Scientist: The target is a MAE-28990/MAE-18760-like HEPN domain-containing protein from Actinomycetes: MVTLLEQLVDDLDSDLANRRRELIDIRLMVSASTGARLDLLARACHVMAYAHWEGFVKRALKGYLEYLLTRGLNVGDLQLGLQGLALRDSIRAAVEPDRTVDRISDLLQLLDARAAEPFKITPQEVVKTGNMTAATLKALLGCAGLAYLPAYETRENYIDTVLCGRRHRIAHGDWQPITAADARAVASDVLDLCTEINLQIQEAALYKSFMRIKSP

The starting design is a 65-residue minibinder: NKLTKKQQIEIARSLFEPYEEEVKEAEEALKKAGYSEKELKKKMRRPNQAKRGWRIKLVLAEQRL

Co-folded model of the target and the binder:
């Protein structure tokens, strides 16, 4: 019998494997092309690589949050980012204009009273974002109670300028020369970034990093 | 019957442990060669990702015992 954790791992690995196969295939097409065909395929490769970057990040985080919903978790036991997701409407109401000491005390009492409540969110609404910039990734990981790893932090300019910026220009019809080497590199870099988040999520689920309360 | 689940896990671990040691040795060799921590992390990224993937599968299998 396959456990729900094993199902998460297998689903994410299978999804990434399908994306990898597609990126490998278009990289081969780029390598086998010249002239106008190369120009077209290089742009297509870049756009496809970006689509997989955004798609896999959202798919993997959605799957992780869905998995957490199956674990019978109490809000107060979770990393603060996850608590924030579960209680965000109440927190938003408390931090709006006309804050007073009474409103802050009311919020703290609400958070304390709700600590024993089951963790309940809508994962699709959490991952419903625009471009997958470094800032968006950082915000989503924080909300999911996941660390912003050096693998992402050291590549923020690459994510924003190359992945997002070049794709944006291509999508708006702004011609931008992309060499065969650049197209192949972006596909490889996206697969590397997706592999990192895949492992981060699976490790978080496996080692229960979503819990803030550790056993003695 | 063929191999038990416990025996299958023990065989898988015995195949993984030499790989894990090779990754450790490669990292030590790069460190001794004078690569910076930044360059070392870049060079070891893919081997370490593969090691982490293997470890996840082994830990999941062990948890079923």
């Amino acid at each position: 019998m396959v456990t729900l954790l094993e199902q998460l791992v297998d689903d994410l690995d299978s999804d990434l494997a399908n994306r990898r196969r597609e990126l490998i295939d278009i990289r081969l097409m780029v390598s086998a092309s010249t002239g106008a065909r190369l120009d077209l395929l290089a742009r297509a490769c870049h756009v496809m690589a970006y689509a997989h970057w955004e798609g896999f990040v959202k798919r993997a985080l959605k799957g992780y949050l869905e998995y957490l919903l199956t674990r019978g978790l109490n809000v107060g036991d979770l990393q603060l980012g996850l608590q924030g997701l579960a209680l965000r409407d109440s927190i938003r109401a408390a931090v709006e204009p006309d804050r007073t000491v009474d409103r802050i005390s009311d919020l703290l009492q609400l958070l304390d009273a709700r600590a024993a409540e089951p963790f309940k969110i809508t994962p699709q609404e959490v991952v419903k974002t625009g471009n997958m910039t470094a800032a968006t990734l950082k915000a989503l990981l924080g909300c999911a109670g996941l660390a912003y790893l050096p693998a992402y932090e050291t590549r923020e300019n690459y994510i924003d300028t190359v992945l997002c910026g070049r794709r944006h220009r291509i999508a708006h019809g702004d011609w931008q020369p992309i060499t065969a080497a650049d197209a192949r590199a972006v596909a490889s870099d996206v697969l590397d970034l997706c592999t990192e988040i895949n492992l981060q999520i699976q490790e978080a689920a496996l080692y229960k990093s979503f819990m803030r309360i550790k056993s003695p | 019957n063929k191999l038990t689940k416990k025996q299958q896990i023990e065989i898988a671990r015995s195949l993984f442990e030499p790989y894990e040691e090779e990754v450790k040795e490669a990292e030590e060799a790069l460190k001794k060669a004078g690569y910076s921590e930044k360059e070392l992390k870049k060079k070891m990224r893919r081997p370490n990702q593969a090691k982490r993937g293997w470890r996840i599968k082994l830990v999941l299998a062990e948890q079923r015992l």

Where do they meet?

Colleague: The binder's second helix lies across a mostly helical site. There the target offers nonpolar side chains, including Leu5, Val9, Leu199 and Leu206, among acidic ones such as Glu6, Asp13, Asp192, Glu196 and Glu203. All the structures and binding effects we discuss are computed, and none is measured.

Scientist: What happens if binder Arg45 goes to His and Arg52 to Gln?

Colleague: Arg45 forms a salt bridge with target Asp192 but sits near the target's positive Arg155. Arg52 pairs with target Glu196 and Glu203 and rests on Leu199. Predicted affinity decreases sharply, and no reliable bound arrangement emerges. Lost charge pairing is a plausible cause, though the two effects can't be separated.

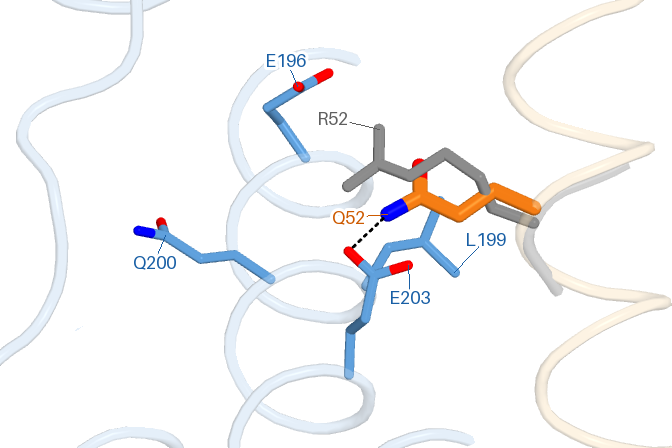
Binder Arg52 to Gln, with the old side chain gray, the new one orange, and target Glu196, Leu199 and Glu203 blue. The close-ups each come from a single predicted structure, whose polar contacts are dashed; the description keeps to bonds found in a majority of the models.

Scientist: How about Gln49 to Trp, Ile56 to Trp and Arg64 to Tyr in the binder?

Colleague: Gln49 hydrogen-bonds to target Asp192 and Glu196 and lies against Thr195 and Leu199. Ile56 contacts target Glu203 and Leu206, while Arg64 reaches target Glu6 and the backbone of Met1. This mutant shows a large decrease in predicted affinity and cannot be placed with confidence. Three aromatic rings may be too bulky for this face.

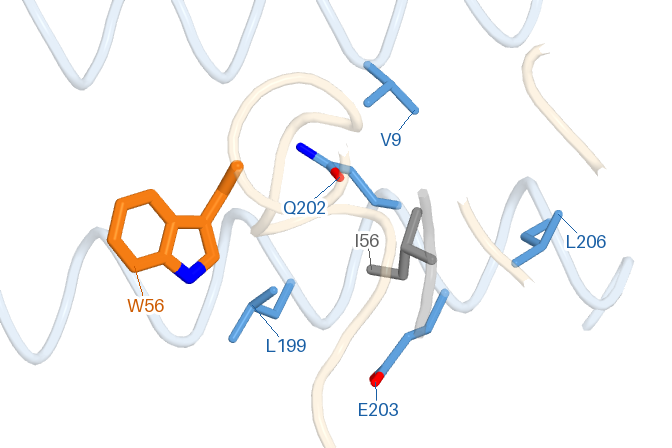
Binder Ile56 to Trp, overlaid on the earlier design's pose, near target Leu199, Gln202, Glu203 and Leu206.

Scientist: And binder Gln49 to Asn, Arg52 to Ile and Arg64 to Tyr?

Colleague: All three original residues make polar contacts with target acids, Gln49 and Arg52 sharing Glu196. Predicted affinity decreases steeply. The docking is uncertain, so I can only infer that Asn reaches less far and that Ile and Tyr cannot replace the salt bridges.

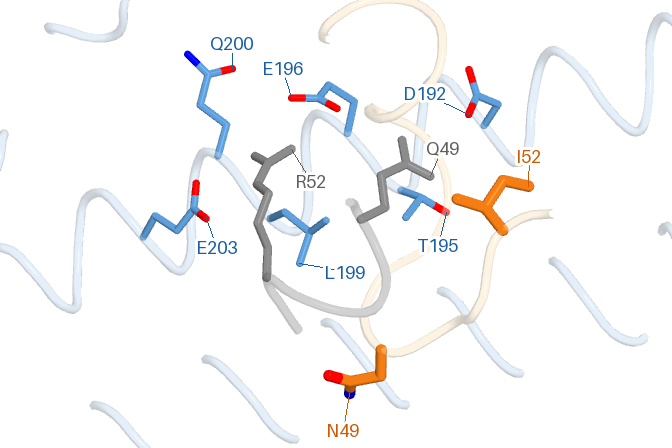
Binder Gln49 to Asn and Arg52 to Ile, overlaid on the earlier design's pose, with target Asp192, Glu196, Leu199 and Glu203.

Scientist: What does binder Arg64 to Asn do alone?

Colleague: Arg64 has its salt bridge to target Glu6 and its hydrogen bond to Met1. Predicted affinity is about unchanged. Asn hydrogen-bonds to Glu6, and binder Ile56 gains contact with target Gln202, which may compensate. The starting design remains the parent sequence, the best so far and the basis for each mutant.

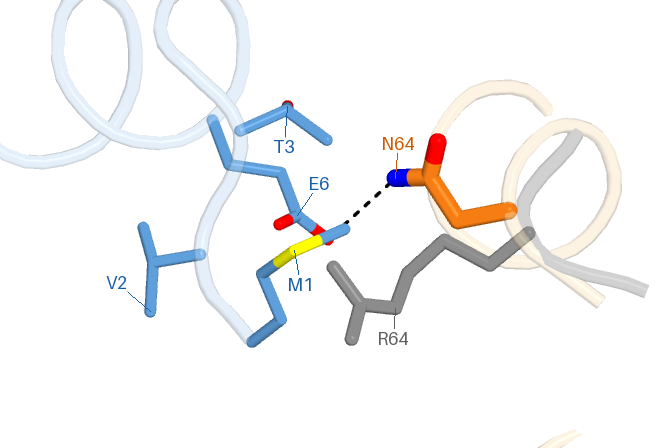
Binder Arg64 to Asn beside target Met1, Thr3 and Glu6.

Scientist: Suppose the binder takes Arg46 to Gln, Gln49 to Phe and Val59 to Lys.

Colleague: Arg46 hydrogen-bonds to target Ser188, Gln49 to Asp192 and Glu196, and Val59 leans on target Leu206. The decrease in predicted affinity is large, with no dependable placement. Phe lacks side-chain hydrogen bonding and Lys brings a charge toward a leucine, but any of the three substitutions could contribute.

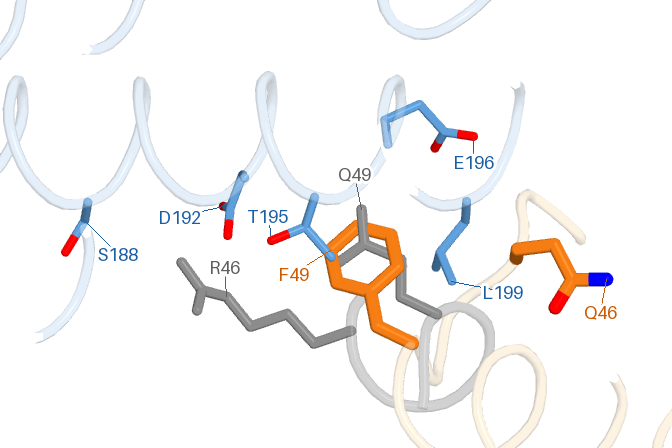
Binder Gln49 to Phe and Arg46 to Gln, with target Ser188, Asp192 and Glu196.

Scientist: What about binder Lys57 to Arg, Leu60 to Phe and Arg64 to Ala?

Colleague: Lys57 pairs with target Asp10 and Asp13 and touches Val9. Leu60 nestles among target Leu5, Glu6, Val9 and Leu206, and Arg64 pairs with Glu6. Predicted affinity decreases greatly, leaving the new contacts unresolved. Since position 64 tolerates Asn and position 57 keeps its charge, I suspect crowding by Phe, though that isn't isolated.

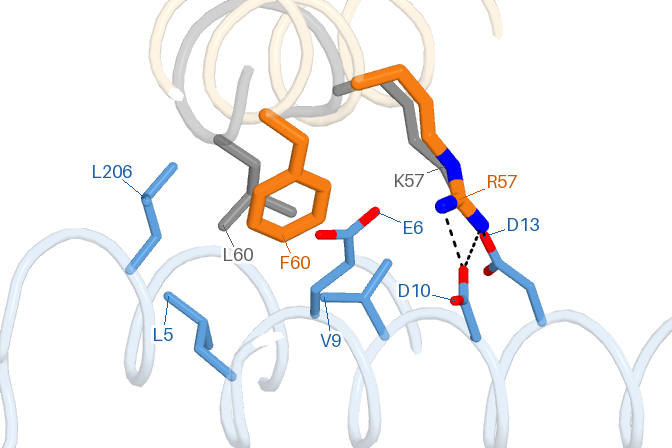
Binder Leu60 to Phe and Lys57 to Arg, with target Leu5, Val9, Asp10, Asp13 and Leu206.

Scientist: And binder Gln49 to Trp by itself?

Colleague: Gln49 sits against target Thr195 and Leu199 while hydrogen-bonding to Asp192 and Glu196. This substitution alone decreases predicted affinity sharply, and the binder has no clear seat. The spot probably needs a slim polar side chain. That could also suffice to explain the earlier mutant containing Trp49, so Trp56 can't be judged.

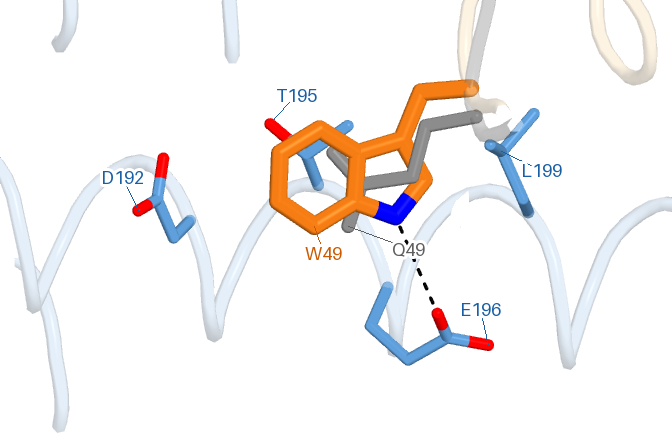
Binder Gln49 to Trp among target Asp192, Thr195, Glu196 and Leu199.

Scientist: What follows from binder Lys41 to Glu?

Colleague: Lys41 has no lasting contact with the target. Predicted affinity increases, and this mutant becomes the parent sequence. Glu41 only grazes target Ala151 and Thr154. Binder Arg46 gains a salt bridge to target Asp192, while binder Gln49 loses its hydrogen bond to that side chain. The contacts don't clearly explain the gain, though a negative charge may suit the neighbourhood of target Arg155.

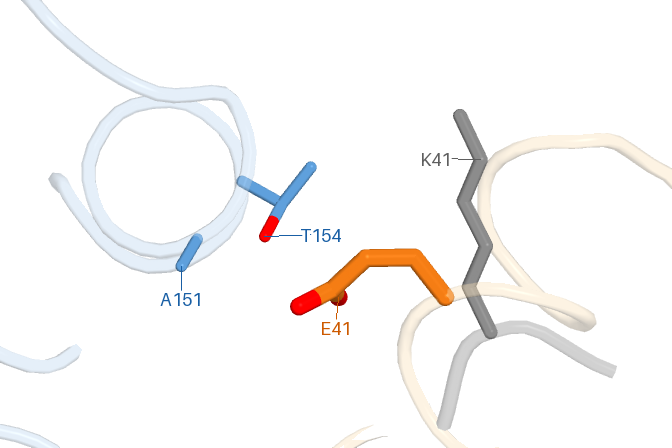
Binder Lys41 to Glu near target Ala151 and Thr154.

Scientist: How do binder Arg46 to Asn and Leu60 to Gln fare?

Colleague: Arg46 now engages target Ser188 and Asp192, and Leu60 fills the patch around target Leu5, Val9 and Leu206. Predicted affinity decreases by a wide margin. Asn46 hardly reaches Asp192, and Gln60 only brushes Leu5, Glu6 and Val9. The lost salt bridge, the lost nonpolar packing or both may be responsible.

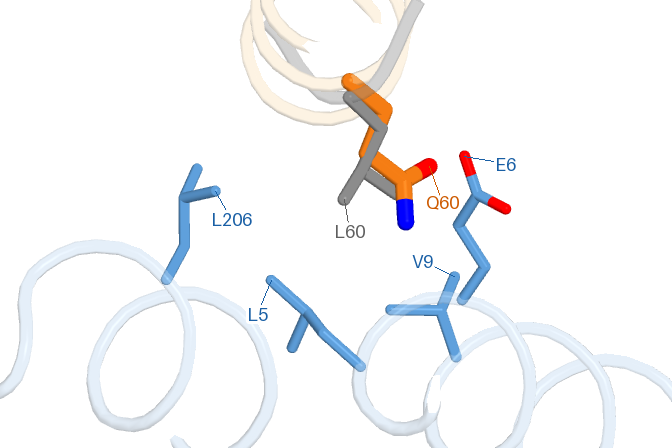
Binder Leu60 to Gln with target Leu5, Glu6, Val9 and Leu206.

Scientist: Take binder Glu41 to Leu, Arg52 to Asp and Lys57 to Gln. What then?

Colleague: Glu41 skims target Ala151 and Thr154, Arg52 pairs with target Glu196 and Glu203, and Lys57 with target Asp10 and Asp13. There is a large decrease in predicted affinity, without a trustworthy bound structure. Asp52 would face like charges and Gln57 would give up its salt bridges, so electrostatics is a likely cause.

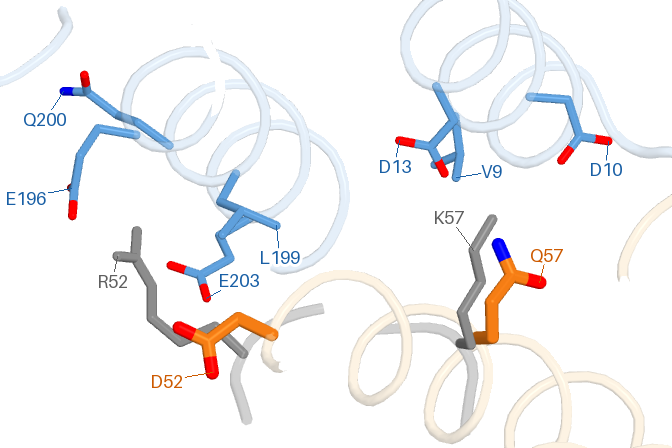
Binder Arg52 to Asp and Lys57 to Gln, with target Asp10, Asp13, Glu196 and Glu203.

Scientist: What about binder Arg64 to Ser?

Colleague: Arg64 still holds target Glu6 and the Met1 backbone. Predicted affinity stays roughly level, and the parent sequence is kept. Ser makes only faint contact with Glu6, suggesting that the arginine's interactions at this end of the helix add little.

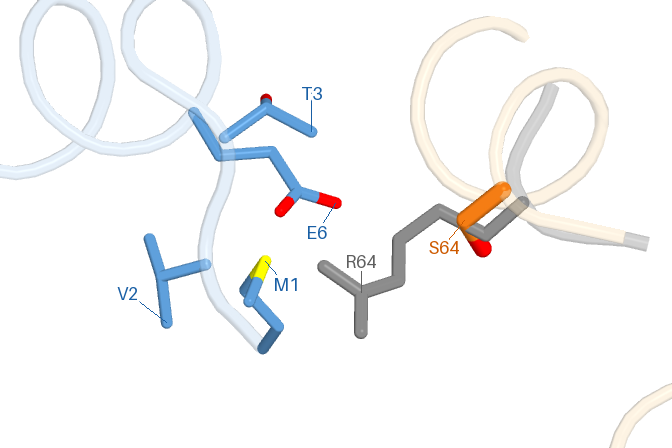
Binder Arg64 to Ser beside target Met1, Thr3 and Glu6.

Scientist: And binder Lys24 to Asp with Arg45 to Leu?

Colleague: Lys24, in the first helix, has no regular target partner. In the parent sequence, Arg45 lies against target Arg155, positive against positive. Predicted affinity increases, and both substitutions carry forward. Leu45 and binder Arg46 settle against target Asp192, while binder Glu41 meets target Pro150 and forms a salt bridge with Arg155. Exchanging repulsion for attraction is the likely reason, although Asp24 may contribute.

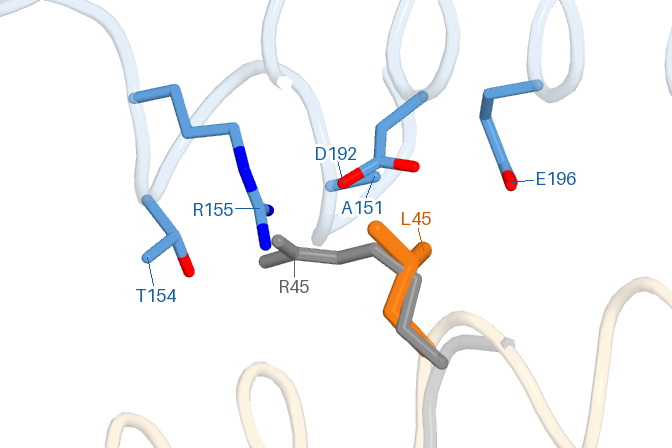
Binder Arg45 to Leu with target Thr154, Arg155 and Asp192.

Scientist: What do binder Glu21 to Lys, Arg55 to Lys and Leu60 to Ile do together?

Colleague: Glu21 makes no persistent target contact, Arg55 just brushes target Tyr207, and Leu60 rests on target Leu5, Val9 and Leu206. The result is an increase in predicted affinity, making this the parent sequence. Lys21 and Lys55 engage the target as little as their predecessors. Ile60 contacts target Leu5, Glu6 and Leu206, while binder Ile56 gains packing against target Gln202, and binder Lys57 against Val9. The helix may seat more snugly, but no single substitution can take the credit.

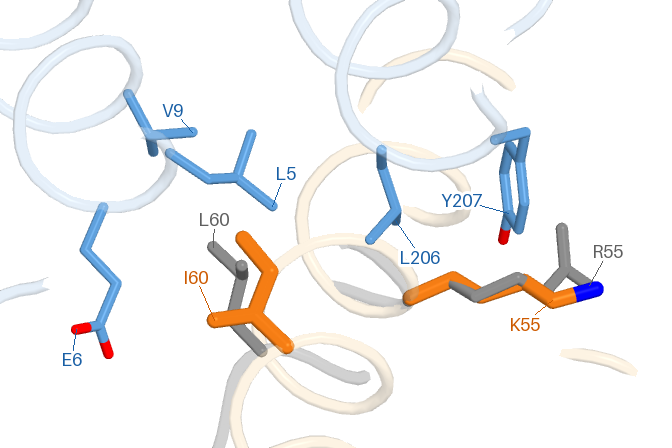
Binder Leu60 to Ile and Arg55 to Lys, with target Leu5, Glu6, Val9, Leu206 and Tyr207.

Scientist: How does binder Arg52 to Tyr turn out?

Colleague: Arg52 still spans target Glu196 and Glu203, over Leu199. Predicted affinity decreases, so Arg stays. Tyr scarcely contacts Glu203, and a new hydrogen bond from binder Glu41 to target Thr154 apparently doesn't compensate. A need for positive charge here would also fit the mutants carrying Gln, Ile or Asp.

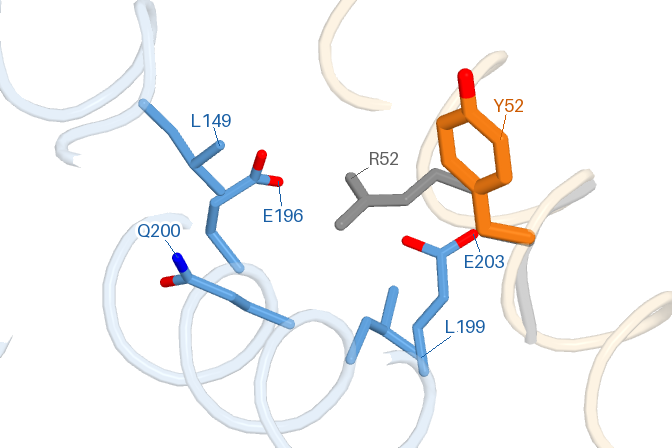
Binder Arg52 to Tyr near target Glu196, Leu199 and Glu203.

Scientist: And binder Lys38 to Ala?

Colleague: Lys38 lies against target Thr154. Predicted affinity holds about steady, and the parent sequence keeps Lys. Ala has no stable target contact, so that packing seems dispensable.

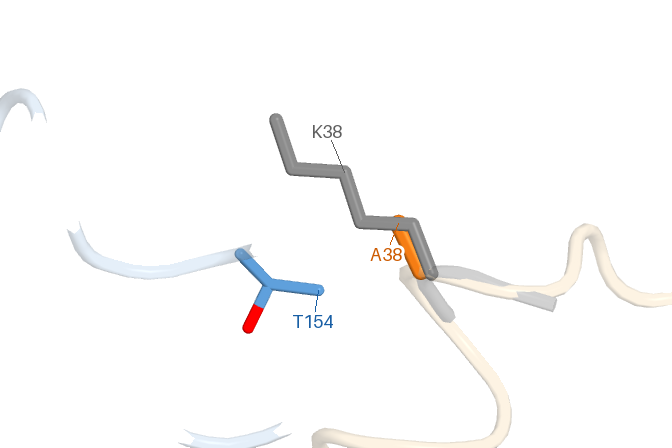
Binder Lys38 to Ala beside target Thr154.

Scientist: Which design ranks highest overall?

Colleague: The binder carrying Glu21 to Lys, Lys24 to Asp, Lys41 to Glu, Arg45 to Leu, Arg55 to Lys and Leu60 to Ile. Its predicted affinity is far above the starting design's, and its interface is modelled with confidence. Its sequence is: NKLTKKQQIEIARSLFEPYEKEVDEAEEALKKAGYSEKELEKKMLRPNQAKRGWKIKLVIAEQRL

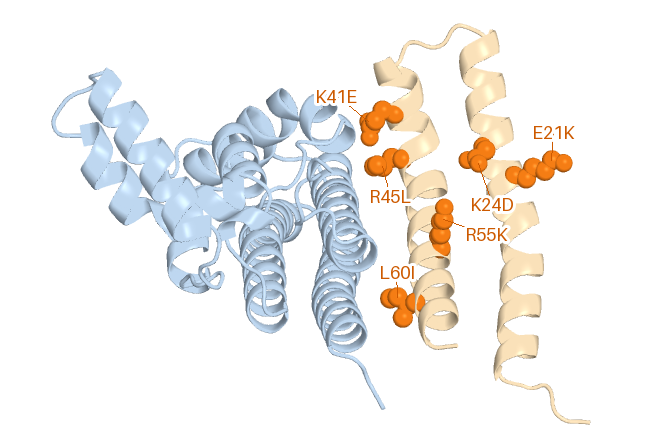
The whole final complex, with the target pale blue, the binder pale orange and the side chains that differ from the start as orange spheres.

Scientist: So what does this target want from a binder?

Colleague: The predictions favor a helix that matches the target's charges locally. Positive side chains at binder positions 46, 52 and 57 meet target Asp192, the Glu196 and Glu203 pair, and Asp13, respectively, with the clearest evidence for Arg52. Near target Arg155 the preference reverses, toward an acidic Glu41 and an uncharged Leu45 on the binder.

They also favor a slim, hydrogen-bonding Gln at binder position 49, and aliphatic residues at 56, 59 and 60 to cover target Leu5, Leu199 and Leu206. Binder positions 38 and 64 tolerate smaller side chains. The things to avoid are a bulky ring at 49, loss of positive charge at 52, and positive charge beside target Arg155. Aromatic or polar residues at 60 also look unfavorable, though that evidence comes only from mutants with several substitutions.